User: My target is RsfS, the bacterial ribosomal silencing factor, and my binder is an antibody Fv. What site does it cover?

Target: MRENLAEAIQTNQAATEICSSILNSCKDAKGQDLKLLSISEISDVADYFVIVSGRSDRQVQGIANRILEDLAIRGIKPFSLEGLEKGHWVLMDFGDIVVHVFYEPQREYYDLEGLWAKAPRVAL

Starting Fv: VH: EVQLVESGGGLVKPGGSLKLSCAASGFTISRHFMSWVRQTPEKRLEWVAMINGAVNKAYYPDSVKGRFTISRDNAKNTLYLQMSSLRSEDTAMYYCARHEPSVGMAYWGQGTLVTVSS VL: DIQMTQSPASQSASLGESVTITCLASQTIEDFLAWYQQKPGKSPQLLIYAADSLADGVPSRFSGSGSGTKFSFKISSLQAEDFVSYYCQQDYSRPPTFGGGTKLEIK

Computed backbone of the complex, before any changes:
């Protein structure tokens, strides 16, 4: 599945800016295996998941903190933030976009993104 | 409210088969990892199966591999454990659990007893 | 498989005392260690995850510590309902494995 490009361009510009900021923060923090999933067909609460990994609990925390810091400049904070203290699986809920920052060995051990195997990947 | 209710336990002879059920409510099993954990008469806890709820990918320890099969029915929101070639050492209380990565078995049912005896 | 050696197997104590239970892992499990409480006739209940994080609703008299191979679980100011069984569990490497359990008995 793929969204109509014209409809994607017409989506809420604030949501697009949030998504772009998150993706850039992940790249700047050297996040591994960055993916964008379109989940609107399988979830009523969000349109996209951003999936990224860190090689250590500290890198997971670093990626999450970079996202928080960069969005705070824009006056944006998450509705909820889970898992930051341990850095095993950080979940950051920004409404239309939810970010999952995984500790790489746990991502592999459980095949965590398999939970959303049916969600289309958006080309980056 | 998360609830898990096991059923299907009973008395079976060695070499026999049983299928256990675990009815889930308060969440959708297709979005979670689910496990079966058993407790022997000596009170030892042993993990015996896990399934990724969204895909048909299952995991087993060597002690039950090839004899036990974990599966699910998403329409009924029910987890299963098909046990075959049962042995006396499989006698245990069998619990289903919602298995949370990095956390453990966060929610448990009350268990169903399986007794394997001549 | 990672072996979890839990000690002691049983422990006697009085109300209001503190007790400590230990789990040793046969190789590093980082902090992927959980502690469970099991009352007679009931299923286990998660108390602590990630070595030292309290599960929701768990009283603060319960605590955990450790990383790598050695882990401790402590109950401060024992209450009557605490005299039950406790288990540790690693979930770092498949298969996840449990300690042998500790039965806590009132003196």
């Amino acid at each position: 599945m793929r969204e109509n490009l014209a409809e994607a361009i017409q989506t809420n510009q604030a949501a697009t800016e949030i998504c772009s900021s998150i993706l850039n923060s992940c790249k700047d923090a050297k996040g591994q295996d960055l993916k964008l999933l379109s989940i609107s067909e399988i979830s009523d609460v969000a349109d996209y998941f951003v999936i990224v990994s860190g090689r250590s609990d500290r890198q997971v925390q670093g990626i999450a903190n970079r996202i928080l810091e960069d969005l705070a400049i824009r006056g944006i904070k998450p509705f909820s933030l889970e898992g930051l203290e341990k850095g095993h699986w950080v979940l950051m809920d920004f409404g239309d976009i939810v970010v999952h920052v995984f500790y790489e060995p746990q991502r592999e051990y459980y095949d965590l993104e398999g939970l959303w195997a049916k969600a289309p990947r958006v080309a980056l | 409210e998360v609830q898990l209710v096991e059923s299907g336990g009973g008395l079976v002879k060695p070499g026999g088969s049983l299928k256990l059920s675990c009815a889930a409510s308060g969440f959708t099993i297709s979005r979670h990892f689910m496990s079966w954990v058993r407790q022997t008469p000596e009170k030892r806890l042993e993990w015996v199966a896990m399934i990724n709820g969204a895909v048909n990918k299952a995991y087993y320890p060597d002690s039950v591999k090839g004899r036990f099969t974990i599966s699910r029915d998403n329409a009924k929101n029910t987890l299963y454990l098909q046990m075959s070639s049962l042995r006396s050492e499989d006698t245990a209380m069998y619990y289903c659990a919602r298995h949370e990565p990095s956390v453990g078995m966060a929610y448990w049912g009350q268990g169903t007893l399986v007794t394997v005896s001549s | 498989d990672i072996q979890m050696t839990q000690s002691p197997a049983s422990q006697s104590a009085s109300l209001g005392e503190s007790v400590t239970i230990t789990c040793l892992a046969s190789q590093t499990i980082e902090d992927f260690l959980a502690w469970y409480q099991q009352k007679p006739g009931k299923s286990p209940q998660l108390l602590i995850y990630a070595a030292d994080s309290l599960a929701d609703g768990v009283p603060s008299r319960f605590s955990g510590s450790g990383s790598g191979t050695k882990f401790s679980f402590k109950i401060s100011s024992l209450q009557a309902e605490d005299f039950v069984s406790y288990y540790c569990q690693q979930d770092y490497s498949r298969p996840p494995t449990f300690g042998g359990g500790t039965k806590l008995e009132i003196k």

Advisor: The Fv is modelled on an aromatic and hydrophobic patch that includes target H88, W89, Y103, Y109, Y110 and L112, with polar K86, Q106 and D111 alongside. All structures and binding effects here come from computation, not measurement. Antibody residues are marked heavy or light and numbered sequentially along each chain.

User: What does heavy P101->I do?

Advisor: Computed binding stays about level, so the parent, the best design so far, is kept. This CDR-H3 proline rests against target W89, Y110 and L112. With isoleucine the pose shifts, and the side chain meets target E82, W89 and L91, apparently an even trade.

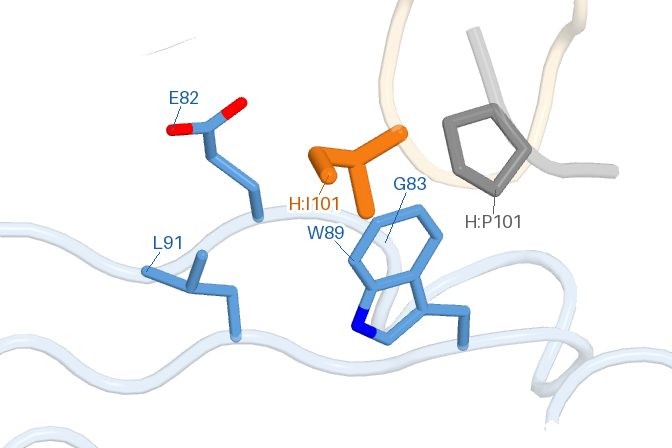
Heavy P101->I, with the old side chain gray, the new one orange, and target E82, W89 and L91 blue. In every panel, a dashed line is a polar contact in that particular model; the text counts only contacts that most of the models share.

User: And heavy P101->D?

Advisor: Computed binding goes down sharply. The mutant has no reliable predicted placement, so its contacts are unknown. A likely cause is the cost of burying a charge where proline lies against target W89, Y110 and L112.

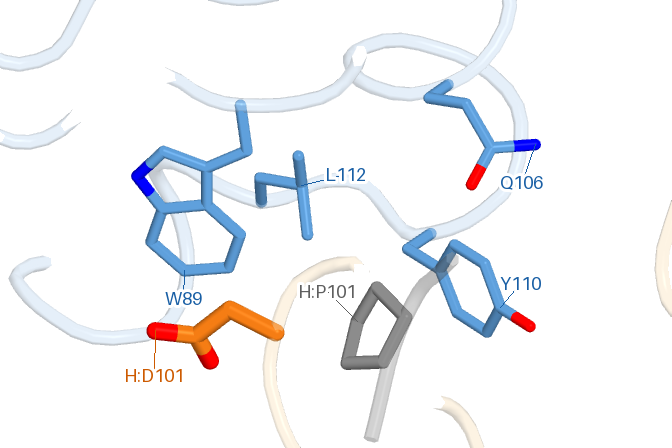
Heavy P101->D with target W89, Y110 and L112.

User: What about heavy N52->R?

Advisor: It sends computed binding far down. In CDR-H2, the asparagine hydrogen-bonds to the backbone of target D111, while with arginine the complex cannot be modelled with confidence. The long, charged side chain may not fit where a short amide does.

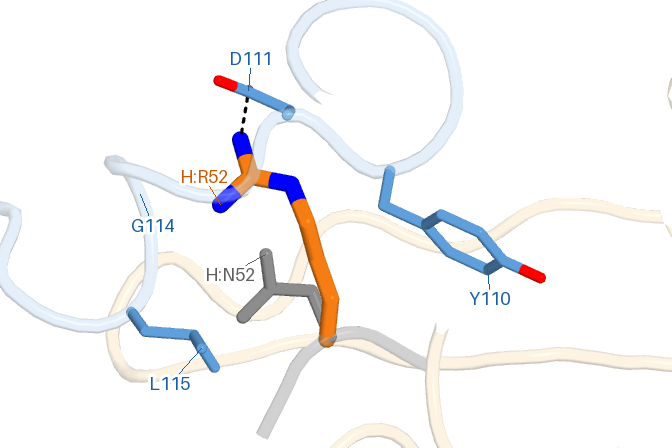
Heavy N52->R near target Y110, D111 and L115.

User: How does light D31->L fare?

Advisor: Computed binding goes down a long way. The CDR-L1 aspartate forms a hydrogen bond with target H88, and the mutant settles into no trustworthy pose. This polar spot may tolerate a greasy side chain poorly.

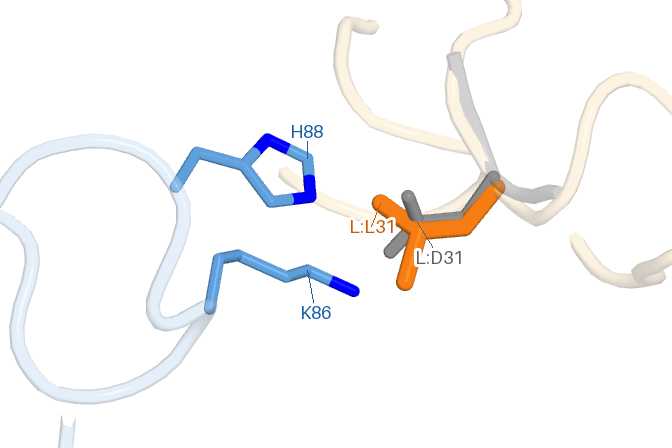
Light D31->L with target K86 and H88.

User: What happens with light A55->Y?

Advisor: Computed binding goes up strongly, and this mutant becomes the parent. Neither side chain at this CDR-L2 position holds a steady contact with the target, so direct contacts don't explain the gain.

The pose does shift. Heavy R31 now lies against target V45 and forms a salt bridge with target D93, while heavy F33 trades target L115 for W89. Heavy N52 loses its bond to target D111, and heavy A54 leaves target L115.

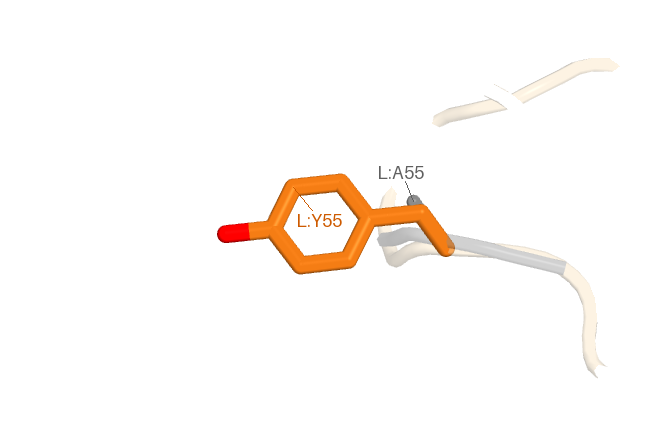
Light A55->Y, with no target residue near enough to draw.

User: On that parent, what does light D31->N do?

Advisor: Computed binding hardly moves, and the swap is not kept. Asparagine makes the hydrogen bond to target H88 just as aspartate does, which suggests that the negative charge is dispensable.

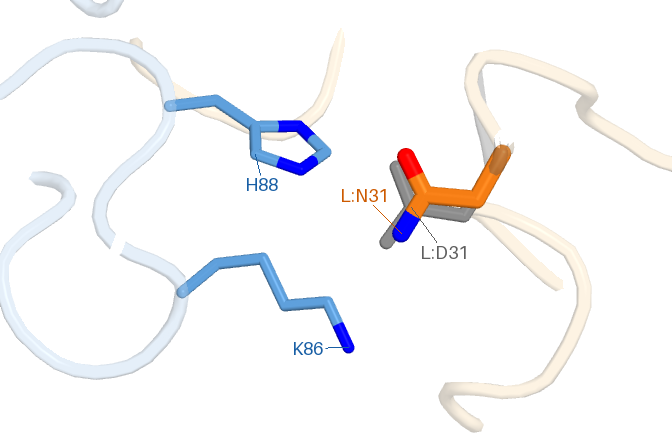
Light D31->N beside target K86 and H88.

User: And light F32->I?

Advisor: That takes computed binding down steeply. The CDR-L1 phenylalanine spans target H88, Y103 and Q106, whereas isoleucine reaches only Q106. Hydrophobicity alone seems insufficient, since a shorter, branched side chain lacks the flat face that meets the two target rings.

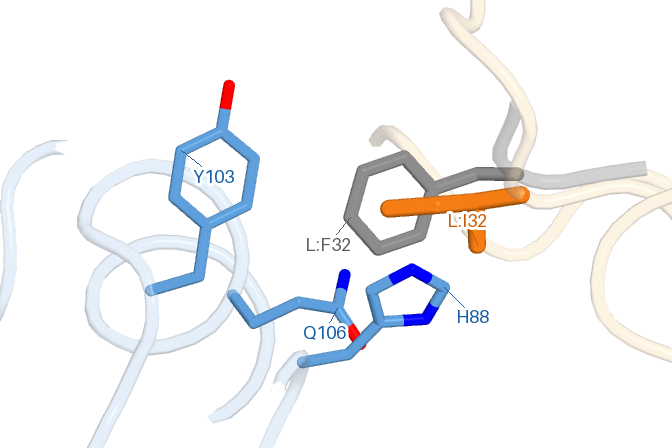
Light F32->I with target H88, Y103 and Q106.

User: What about heavy F33->L?

Advisor: Computed binding again goes far down. In CDR-H1, phenylalanine nestles against target W89, Y110 and L112, and leucine keeps only Y110. Heavy H99 also loses its hydrogen bond and packing with target Y110, so the ring probably both fills this hydrophobic patch and supports neighbouring contacts.

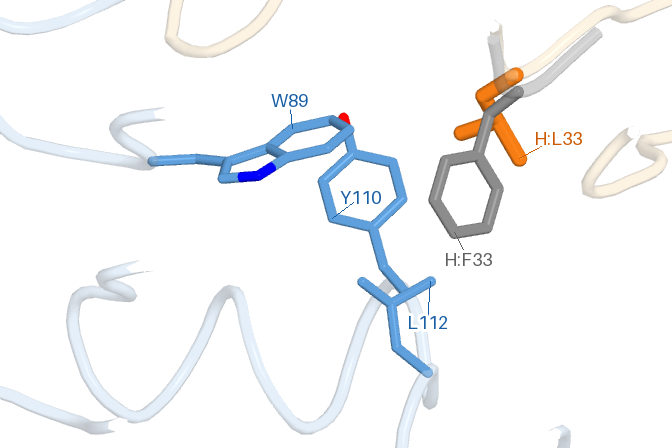
Heavy F33->L with target W89, Y110 and L112.

User: What if heavy A54->F and heavy Y59->N come together?

Advisor: Computed binding goes up, and both CDR-H2 swaps join the parent. Heavy position 54 keeps its backbone hydrogen bond to target S43, while its packing moves from target V45 and F49 to F49 and V98. Heavy N59 still hydrogen-bonds to target D111, but lacks the tyrosine's packing there and its bonds to the target backbone at Y110 and D111.

Elsewhere, heavy S30 gains contact with target V45, and heavy R31 bonds to the backbone of target G95. The new ring plausibly suits its nonpolar neighbours, but neither swap appears alone, so the credit belongs to the pair.

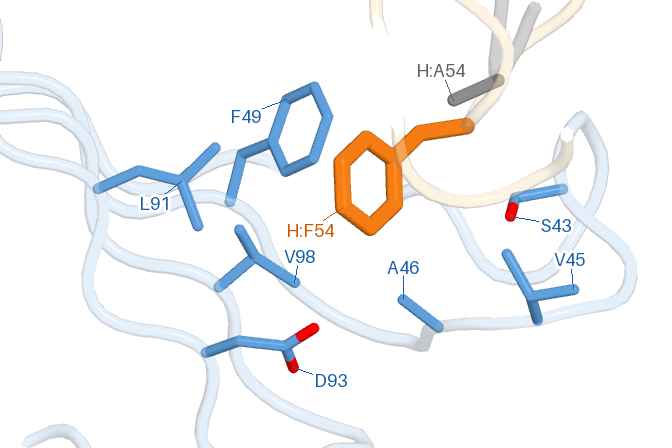
Heavy A54->F among target S43, V45, F49 and V98.

User: How about heavy P101->H with light Y92->F?

Advisor: Together they drive computed binding down sharply. Heavy H101 touches target E82, W89 and L91, as proline does in this parent, and adds a hydrogen bond to E82. In CDR-L3, light F92 keeps the tyrosine's contact with target P105. Heavy S102 loses its contact with target H88, but that hardly explains so large a drop, and neither swap can be singled out.

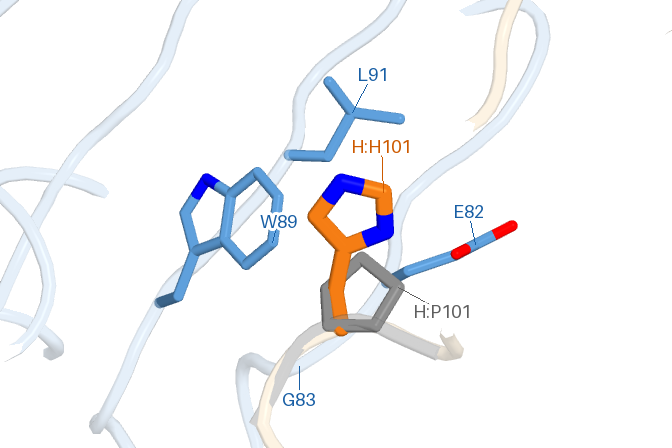
Heavy P101->H with target E82, W89 and L91.

User: What does light F32->H do?

Advisor: Computed binding goes down. Histidine keeps the phenylalanine's contacts with target H88, Y103 and Q106 and even adds a hydrogen bond to Q106, so the contacts give no clear reason. Perhaps a smaller, more polar ring packs less well and costs more to remove from water.

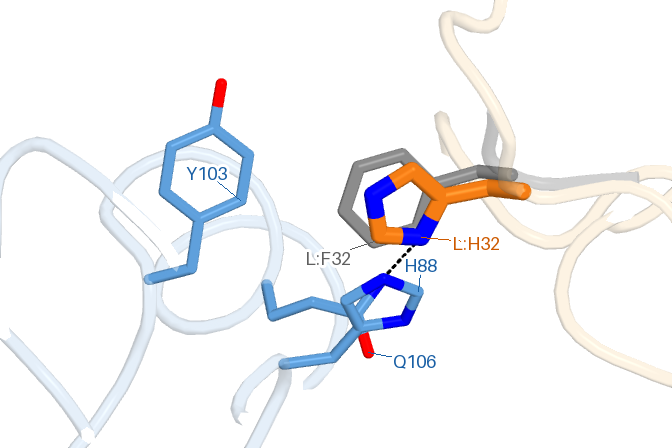
Light F32->H among target H88, Y103 and Q106.

User: And light D31->N on the current parent?

Advisor: This time computed binding goes up, making this mutant the parent. Here the aspartate has a salt bridge to target K86 and a hydrogen bond to target H88, while asparagine only grazes H88.

The new contacts are on the other chain: heavy M50 meets target L112, heavy K57 lies against target E113, and the backbone of heavy A58 bonds to that same glutamate. The benefit may therefore be indirect, and it evidently depends on which parent receives the swap.

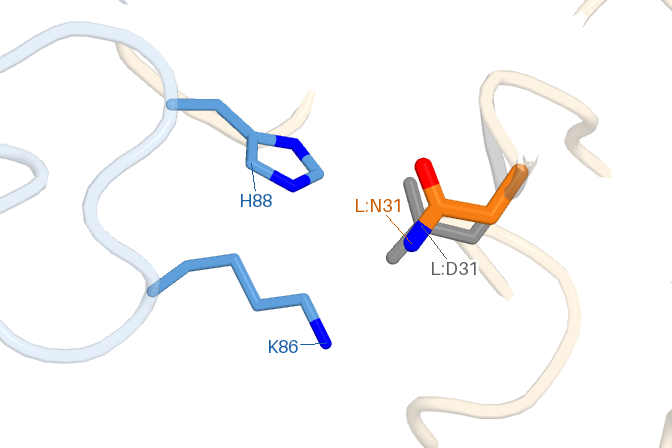
Light D31->N with target K86 and H88.

User: What comes of light S53->H?

Advisor: Computed binding is essentially unchanged, so the parent stays. The CDR-L2 serine hydrogen-bonds to target K86, and histidine leans against that lysine instead. The two interactions seem to be worth about the same.

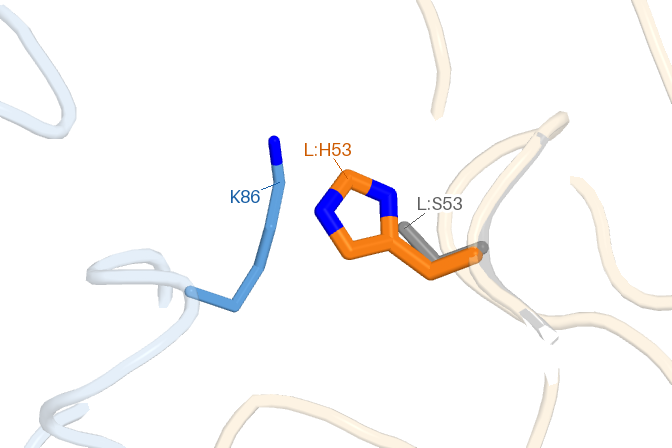
Light S53->H beside target K86.

User: And light D91->S?

Advisor: The swap brings computed binding down. At this CDR-L3 position, both residues touch target Y109 and bond through their backbone to target Q106. Aspartate's size or charge may matter, but the unchanged contacts leave that open.

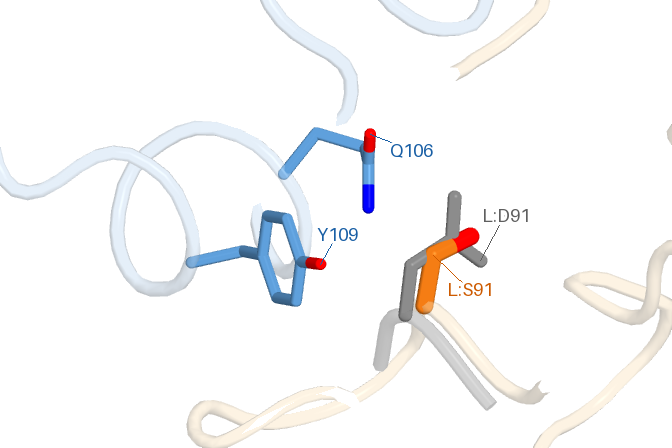
Light D91->S with target Q106 and Y109.

User: Which design comes out best overall?

Advisor: It is the parent carrying heavy A54->F, heavy Y59->N, light D31->N and light A55->Y. Its computed binding is far above the starting design's, and its interface is predicted with confidence.

Final Fv: VH: EVQLVESGGGLVKPGGSLKLSCAASGFTISRHFMSWVRQTPEKRLEWVAMINGFVNKANYPDSVKGRFTISRDNAKNTLYLQMSSLRSEDTAMYYCARHEPSVGMAYWGQGTLVTVSS VL: DIQMTQSPASQSASLGESVTITCLASQTIENFLAWYQQKPGKSPQLLIYAADSLYDGVPSRFSGSGSGTKFSFKISSLQAEDFVSYYCQQDYSRPPTFGGGTKLEIK

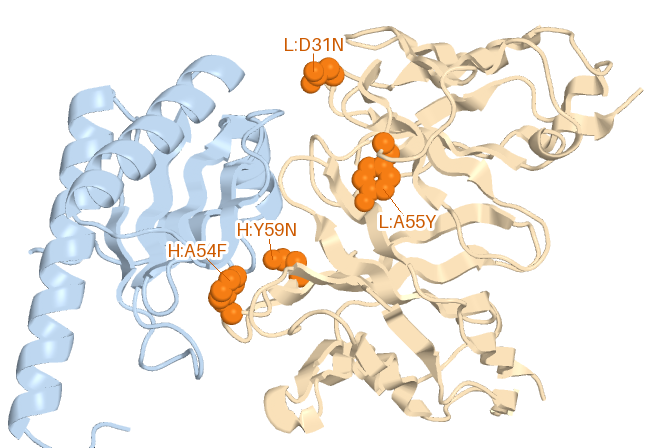
The whole final complex, with the target pale blue, the binder pale orange, and side chains that differ from the start as orange spheres.

User: So what does this target want from a binder?

Advisor: The predictions favor two phenylalanine anchors: heavy F33 against target W89, Y110, L112 and W116, and light F32 against target H88, Y103, P105 and Q106. They also favor a nonpolar residue at heavy 101 beside target W89, with proline and isoleucine about equal in the starting design. Heavy F54, favored together with heavy N59, extends the hydrophobic contact to target F49 and V98.

Polar contacts surround this core. Heavy R31 pairs with target D93, heavy H99 bonds to target Y110, and light D91 is preferred over serine beside target Y109. Light 31 suits a small polar residue, with asparagine ahead once the heavy pair is present. Light Y55 helps computed binding without any steady contact of its own.

The predictions argue against aliphatic replacements for either anchor, histidine at light 32, leucine at light 31, aspartate at heavy 101, arginine at heavy 52, and heavy H101 combined with light F92. They favor keeping the anchor rings intact, even where a replacement offers an extra hydrogen bond.